User: The target is a type II toxin-antitoxin system RelE/ParE family toxin from Leptolyngbyaceae.

Target sequence: MARRYVITTPANQDLEEILRGIADRSSFDNADRFLKQFNDKLKNIVAFPNLGKSQREWGENYRSLILNNYLIVYRVTDELVEVLRVVSGYRDLDTLFEDN

Starting antibody Fv: VH: DVQLQESGPSLVKPSQTLSLTCSVTGDSVTGGGWSWIRKFPGNRLEYMGYVISRRVTFYNPSLKSRISITRDTSKNQYYLDLNSVTTEDTATYYCANLSLDYWGQGTLVTVSA VL: DIVLTQSPATLSVTPGNSVSLSCRASQSVFTSLHWYQQKSHESPRLLIKYADELESGIPSRFSGSGSGTDFTLSINSVETEDFGMYFCQQDASTLFTFGGGTKLEIK

This is the structural model for those sequences.
């Protein structure tokens, strides 16, 4: 497989927050299951980057894909998939990337 | 305890717009993503699309410019609008959350002259 | 679109016997495959998520297996309450799709 991936610092922080929340509200086992689901979804994204919805309003080559009630936001170039954020619908997604 | 309930007309004439409401209780409509699904006669299920926010939506390409999914945060509701319906749009329509683990009871909509 | 093909279309079984239902995807969905039950006049109910994770409140006689393109829902010792329609669903792509369903009926 030629395409690489990276999980950005903001995306890693998003994941840690989600996993901590699941562990606190439910169980460590359910947090582990979520991490497995995320890793499996990431393998799918690397294999088939265009399965996600194009998100041109957020940036060139930005895409998103659903995992449970979360949105994985990523960017695709010829050699790289970058996971930019992992966010729930509880965030204001209309302004997610609108930093001025 | 999220609960979803569809409401709207049970009969729509061809070429009209089918408009349905989903009322959400037990959670805020701003707190998640929300879907519409339909089941045709013969038990074929079709995912229609979702809304997460005003700008973050998805529509099944087969429905293209006919479909719009919106929400009203003050009423804690979200909506389906399907334009230019034909008899082939006769189906049971369901609202559901994004992960499809909470579903409404469904509402049968018949498109007939 | 990712096409999900379920087989058989109808499965007749005597209560107490075990059955397996098949779902085949037109391309790999990895583990992003879920199973639903729908009884007459009810909405779909989630049974199995992510191929093999039993949903809370679902009896342990239900189990799921598979990854990639070939998936199986198994019901060990079918009970009378299990008769109805079963659908697989994938969320590996932005457009979610469903299988055509398997009707489980009493023999």
């Amino acid at each position: 497989m030629a395409r690489r991936y990276v999980i950005t610092t903001p995306a890693n922080q998003d994941l840690e927050e989600i996993l901590r929340g699941i562990a606190d509200r439910s169980s460590f086992d359910n947090a582990d299951r979520f991490l497995k689901q995320f890793n499996d979804k990431l393998k799918n994204i690397v294999a088939f980057p265009n399965l996600g919805k194009s998100q041109r309003e957020w940036g060139e080559n930005y895409r998103s894909l659903i995992l449970n009630n979360y949105l994985i936001v990523y960017r695709v170039t010829d050699e790289l998939v970058e996971v930019l954020r992992v966010v729930s619908g509880y965030r204001d997604l209309d302004t997610l990337f609108e930093d001025n | 305890d999220v609960q979803l309930q569809e409401s709207g007309p049970s009969l729509v004439k061809p070429s009209q717009t089918l408009s349905l409401t989903c009322s959400v209780t037990g959670d805020s409509v701003t707190g998640g993503g929300w879907s519409w699904i339909r089941k045709f006669p013969g038990n074929r299920l079709e995912y229609m699309g979702y809304v997460i926010s005003r700008r973050v939506t998805f529509y099944n390409p087969s429905l293209k410019s006919r479909i719009s999914i919106t929400r009203d945060t003050s009423k804690n509701q979200y909506y389906l609008d399907l334009n230019s319906v034909t008899t082939e749009d006769t189906a049971t329509y369901y609202c559901a959350n994004l992960s499809l683990d909470y579903w409404g009871q469904g509402t049968l909509v018949t498109v007939s002259a | 679109d990712i096409v999900l093909t379920q087989s058989p279309a109808t499965l007749s079984v005597t209560p107490g016997n075990s059955v397996s239902l098949s779902c085949r995807a037109s391309q790999s969905v990895f583990t992003s495959l879920h199973w639903y039950q729908q009884k007459s006049h009810e909405s779909p109910r989630l049974l199995i998520k992510y191929a093999d994770e039993l949903e809370s409140g679902i009896p342990s006689r239900f189990s799921g297996s598979g990854s990639g393109t070939d998936f199986t829902l198994s019901i060990n010792s079918v009970e009378t309450e299990d008769f109805g329609m079963y659908f697989c669903q994938q969320d590996a792509s932005t457009l979610f799709t469903f299988g055509g369903g398997t009707k489980l009926e009493i023999k």

Expert: All target-binder structures here are models, so the binding outcomes are predictions rather than measurements.

User: Numbering each chain sequentially, with H: and L: for the binder and no prefix for the target, what does L:S93A do?

Expert: L:Ser93, in CDR-L3, rests against Leu51. The mutation is computed to be neutral, so the starting design remains the parent. Alanine only grazes Leu51 and Leu65, and the serine hydroxyl seems dispensable.

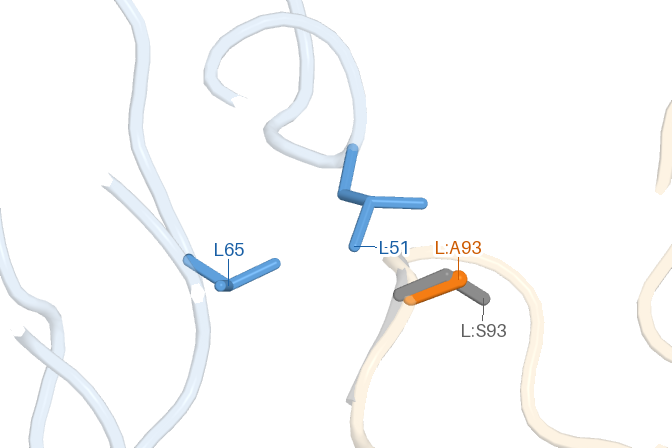
L:S93A beside Leu51 and Leu65, with the old side chain gray, the new one orange and target residues blue. The close-ups each come from a single predicted structure, whose polar contacts are dashed; the text counts only contacts that most of the models share.

User: What about H:F58V, in CDR-H2?

Expert: H:Phe58 lies against Lys53. Valine is a large predicted loss and is dropped. The complex cannot be modeled reliably, perhaps because a short, branched side chain cannot cover the lysine's hydrocarbon stem as a ring does.

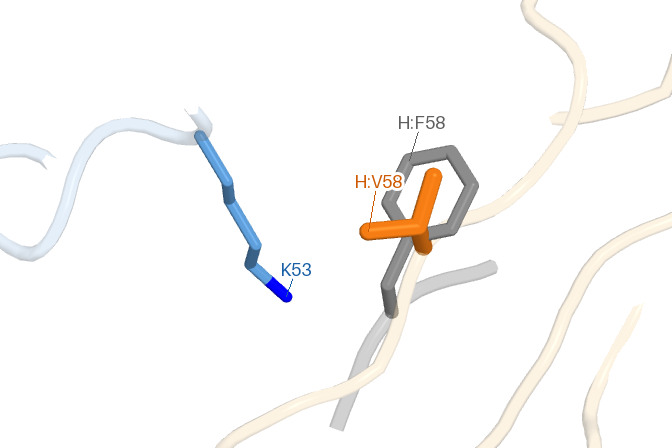
H:F58V with target Lys53.

User: How does H:I52L fare in the same loop?

Expert: H:Ile52 contacts Leu93. Leucine is expected to help and joins the parent. It reaches Leu71 and Tyr90 as well as Leu93, and H:Ser53 now also meets Leu93, although L:Ala92 loses its backbone hydrogen bond to Asn44. Branching farther from the backbone probably fits this hydrophobic patch better.

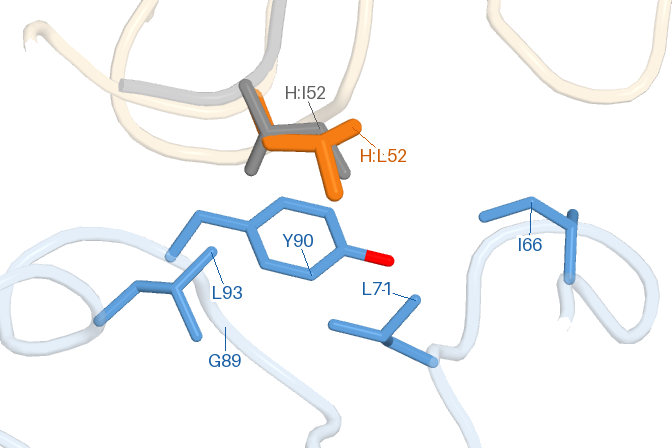
H:I52L among Ile66, Leu71, Gly89, Tyr90 and Leu93.

User: And H:G32N, in CDR-H1?

Expert: H:Gly32 just brushes Tyr90. Asparagine underperforms badly in silico, so glycine stays. The new side chain only skims Asn69 and Tyr90, while H:Ser53 leaves Leu93, and Asn69 loses its packing with H:Leu98 and a backbone hydrogen bond with H:Ser99. The added bulk may displace the neighboring loops.

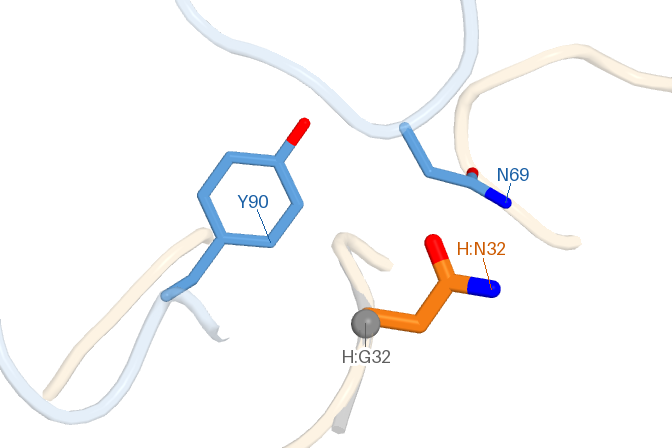
H:G32N near Asn69 and Tyr90.

User: What happens with L:Y50V and L:E53R together, in CDR-L2?

Expert: L:Tyr50 sits against Gln37 and Leu67 and hydrogen-bonds to the Asn68 backbone, while L:Glu53 hydrogen-bonds to Gln37. The pair is computed to be highly unfavorable and is discarded. No dependable binding geometry emerges. Losing the tyrosine's reach or placing a positive charge near Arg33 could each be responsible.

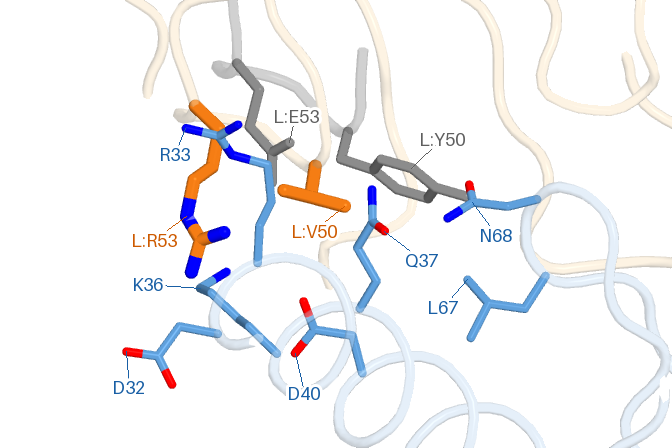
L:Y50V and L:E53R with Arg33, Gln37, Leu67, Asn68 and nearby target residues.

User: Suppose the step combines L:Y50S with L:F96D.

Expert: L:Tyr50 has those same contacts, and L:Phe96 in CDR-L3 leans on Ile66. This is expected to hurt severely, and the parent is kept. The binder's placement becomes uncertain. Two aromatic surfaces disappear, and a carboxylate beside Ile66 would probably be costly to bury, but the effects cannot be separated.

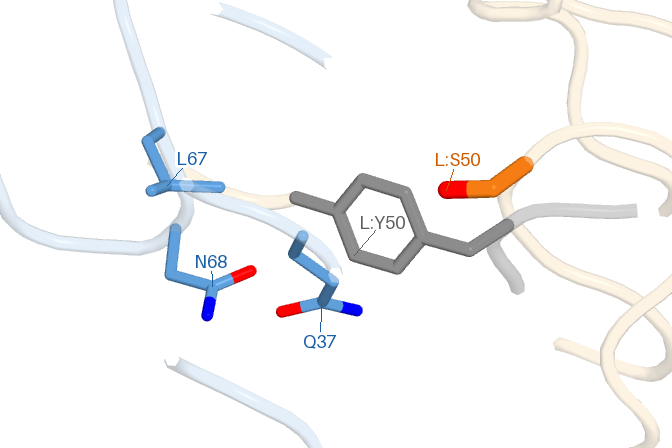
L:Y50S with Gln37, Leu67 and Asn68.

User: What comes of H:D101E with L:T31S?

Expert: H:Asp101 in CDR-H3 has no stable target contact, and L:Thr31 in CDR-L1 hydrogen-bonds to Asp40. The result is a predicted gain, and both mutations carry forward. Glutamate also lacks a stable contact, serine keeps the Asp40 bond, and the L:Ala92 backbone bond to Asn44 returns. A subtle loop adjustment is possible, but the contacts do not show which mutation matters.

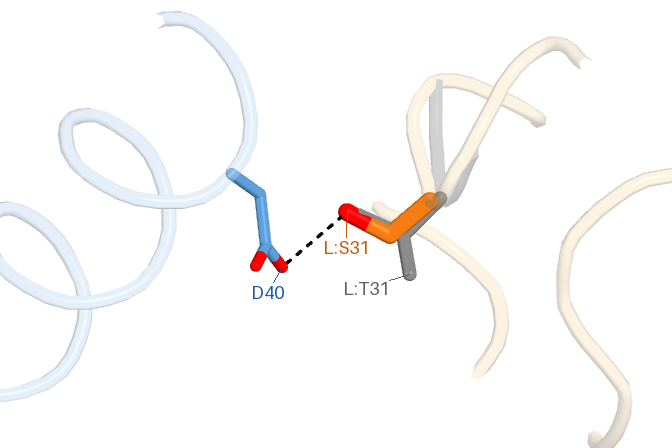
L:T31S beside Asp40.

User: How about H:Y50F plus H:S53V, in CDR-H2?

Expert: H:Tyr50 presses on Ile66, while H:Ser53 touches Leu93 and hydrogen-bonds to Asp94. The combination brings a steep predicted loss and is left behind. Modeling gives no trustworthy arrangement. Each mutation removes a hydroxyl, and only the serine's has an apparent target partner, though either could contribute.

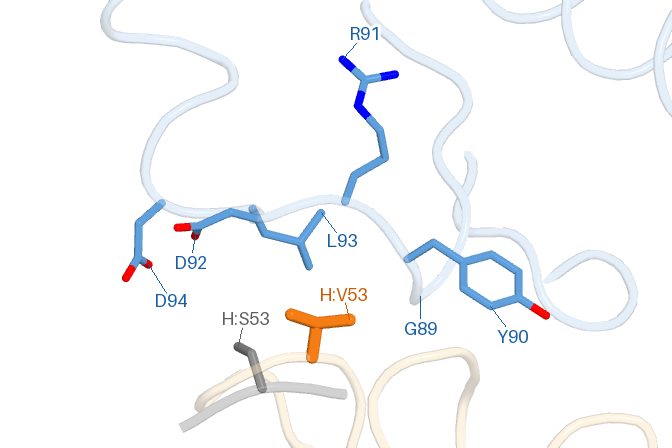
H:S53V beside the target stretch from Gly89 to Asp94.

User: What do H:N97D and H:S99F do in CDR-H3?

Expert: H:Asn97 scarcely reaches Asn69, and H:Ser99 nestles against Asn68 with a hydrogen bond. In silico, this step falls far short of the parent, which stands. Neither new residue holds a steady target contact. The binder shifts, pulling H:Leu52 off Tyr90 and Leu93, and H:Ser53 off Leu93. Phenylalanine may be too bulky for this polar loop, though the new charge could also matter.

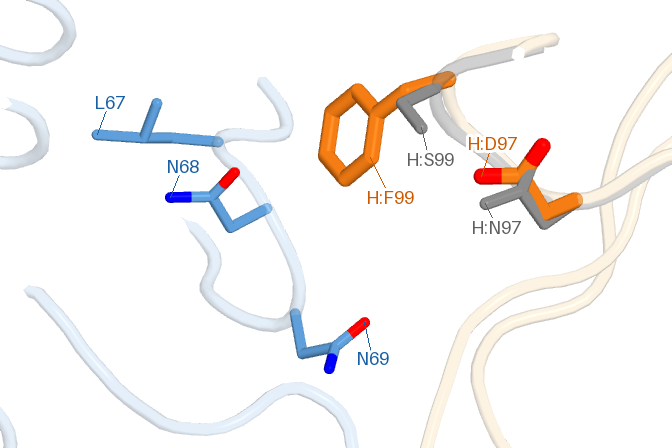
H:N97D and H:S99F near Leu67, Asn68 and Asn69, with the old binder overlaid on the new pose.

User: And H:S99L paired with L:S93E?

Expert: The heavy-chain serine bonds to Asn68, and the light-chain serine touches Leu51. Replacing both is computed to be strongly unfavorable, so neither mutation is kept. The model settles on no clear complex. Leucine cannot supply serine's side-chain hydrogen bond, and glutamate brings bulk and charge to a site that tolerates small, neutral alanine; either might explain it.

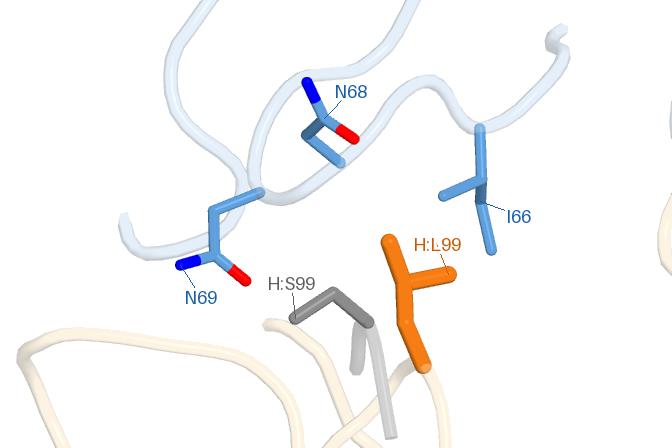
H:S99L with Ile66, Asn68 and Asn69.

User: What about L:V29I and L:F30V, in CDR-L1?

Expert: L:Val29 makes no lasting target contact, while L:Phe30 spreads over Lys43, Asn44, Ala47 and Phe48. The pair outperforms the parent in silico and is adopted. L:Ile29 grazes Asn44, L:Val30 sits against Asp40 and Asn44, and L:Ser28 gains a backbone hydrogen bond to Asn44. Backbone bonds from H:Thr57 to Lys53 and L:Ala92 to Asn44 disappear, as does L:Ser93 packing against Leu51. The loop may sit better along the target helix, but this mixed exchange does not fully explain the result.

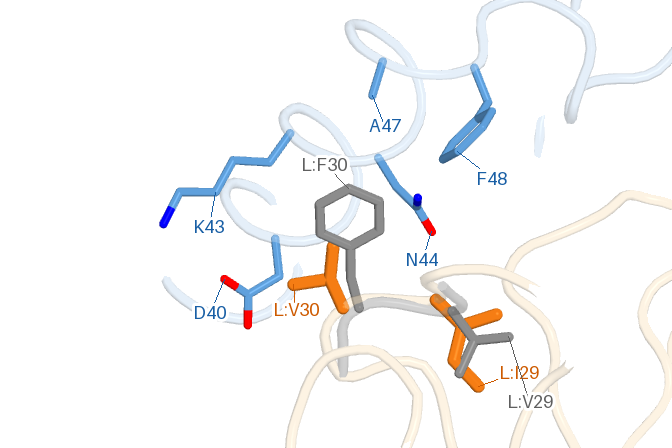
L:V29I and L:F30V with Asp40, Lys43, Asn44, Ala47 and Phe48.

User: What if that position then takes L:V30N?

Expert: L:Val30 covers Asp40 and Asn44. Asparagine is expected to hurt, so valine remains. It hydrogen-bonds to the Asp40 backbone and to Asn44, which it also rests against, and the backbone bond to Asn44 moves from L:Ser28 to L:Ile29. The extra bonds may not repay the cost of stripping water from the amide.

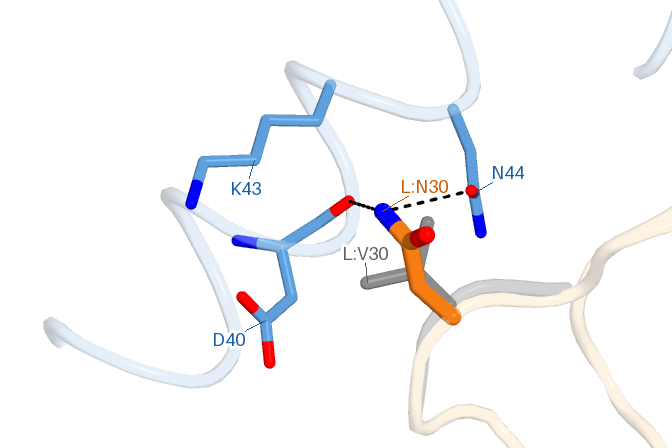
L:V30N beside Asp40, Lys43 and Asn44.

User: How does H:S99L do alongside L:S32G?

Expert: In this parent, H:Ser99 contacts Asn68 and bonds to Asn69 through both backbone and side chain. L:Ser32 in CDR-L1 hydrogen-bonds to Lys41. The predicted loss is large, and both serines stay. The new contacts cannot be assigned with confidence. Removing polar anchors from two loops is a plausible cause, and glycine may also loosen CDR-L1.

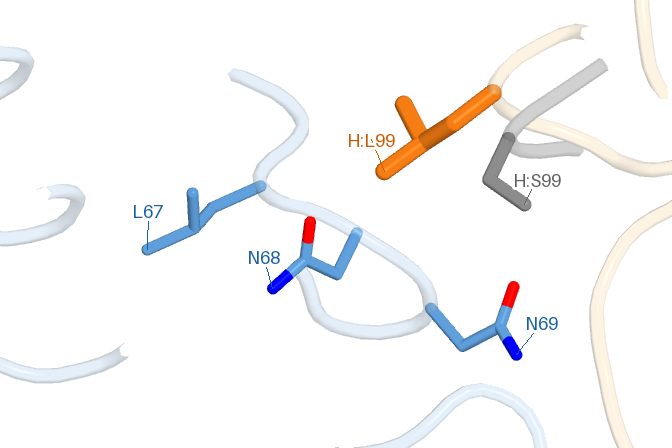
H:S99L with Leu67, Asn68 and Asn69.

User: What does H:S53V do alone?

Expert: H:Ser53 touches Leu93 and bonds to Asp94. Valine is computed to be very unfavorable and is not retained. It meets Tyr90 instead, while H:Leu52 leaves Leu93, H:Val56 leaves Trp58, and H:Arg55 loses its backbone bond to Asp94. Serine probably helps position the whole loop. This mutation could account for the earlier result with H:Y50F, whose own effect remains unknown.

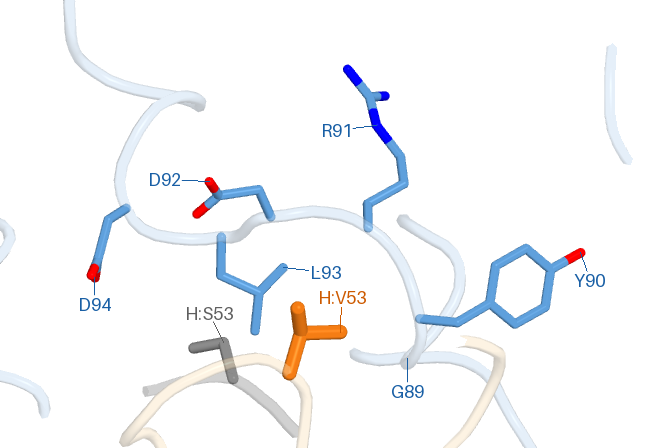
H:S53V with Tyr90, Leu93, Asp94 and their neighbors.

User: And L:T94D, in CDR-L3?

Expert: L:Thr94 shares a backbone-to-backbone hydrogen bond with Leu51, bonds through its hydroxyl to the Leu51 and Lys53 backbones, and lies against Lys53. Aspartate is expected to hurt greatly, leaving the parent unchanged. It contacts Leu65 and bonds to the Ile66 backbone instead. CDR-H2 gains some contacts, including an H:Arg55 salt bridge to Asp94, but H:Phe58 leaves Lys53, and Asn69 loses its H:Leu98 packing and H:Ser99 backbone bond. Aspartate cannot donate a hydrogen bond as the hydroxyl does, which likely unsettles the interface.

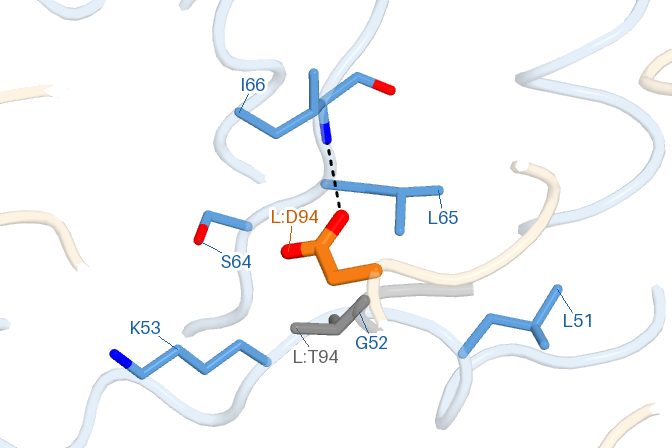
L:T94D with Leu51, Gly52, Lys53, Ser64, Leu65 and Ile66.

User: Which design comes out best overall?

Expert: The one carrying H:I52L, H:D101E, L:V29I, L:F30V and L:T31S. It far outperforms the start in silico, with a confidently modeled interface.

Its sequence: VH: DVQLQESGPSLVKPSQTLSLTCSVTGDSVTGGGWSWIRKFPGNRLEYMGYVLSRRVTFYNPSLKSRISITRDTSKNQYYLDLNSVTTEDTATYYCANLSLEYWGQGTLVTVSA VL: DIVLTQSPATLSVTPGNSVSLSCRASQSIVSSLHWYQQKSHESPRLLIKYADELESGIPSRFSGSGSGTDFTLSINSVETEDFGMYFCQQDASTLFTFGGGTKLEIK

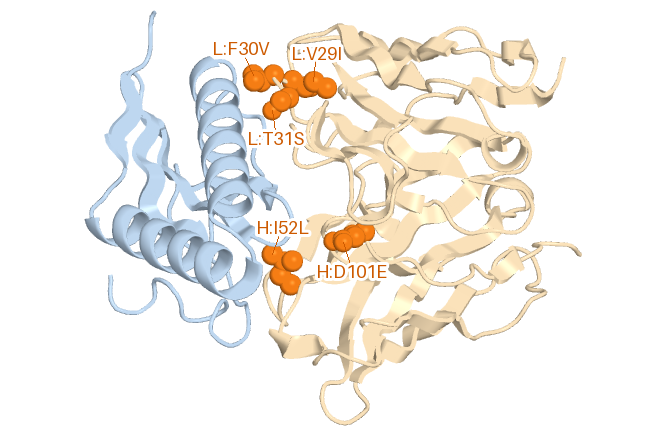
The final complex, with the target pale blue, the binder pale orange and side chains that differ from the start as orange spheres.

User: What does this target want from a binder?

Expert: The predictions favor hydrophobic packing framed by small polar anchors. Leucine at H:52 suits the Leu71, Tyr90 and Leu93 patch, and phenylalanine at H:58 suits Lys53. H:Tyr50, H:Leu98 and L:Phe96 surround Ile66, while L:Tyr50 spans Gln37, Leu67 and Asn68, though their individual importance is untested.

Hydroxyl side chains are favored at H:53 for Asp94 and at L:94 for the Leu51 and Lys53 backbones. Serine probably also suits H:99, beside Asn68 and Asn69, although that evidence comes only from paired mutations. Along the helix, the preferred models pair L:Ile29 with a compact, nonpolar L:Val30, with L:Ser31 bonding to Asp40 and both L:Ser32 and L:Asp91 holding Lys41.

The predictions argue against crowding H:Gly32, trimming the aromatic contacts, or swapping those hydroxyl anchors for hydrophobic or charged groups. Nor do they reward extra hydrogen bonds at L:30, where valine is preferred to asparagine.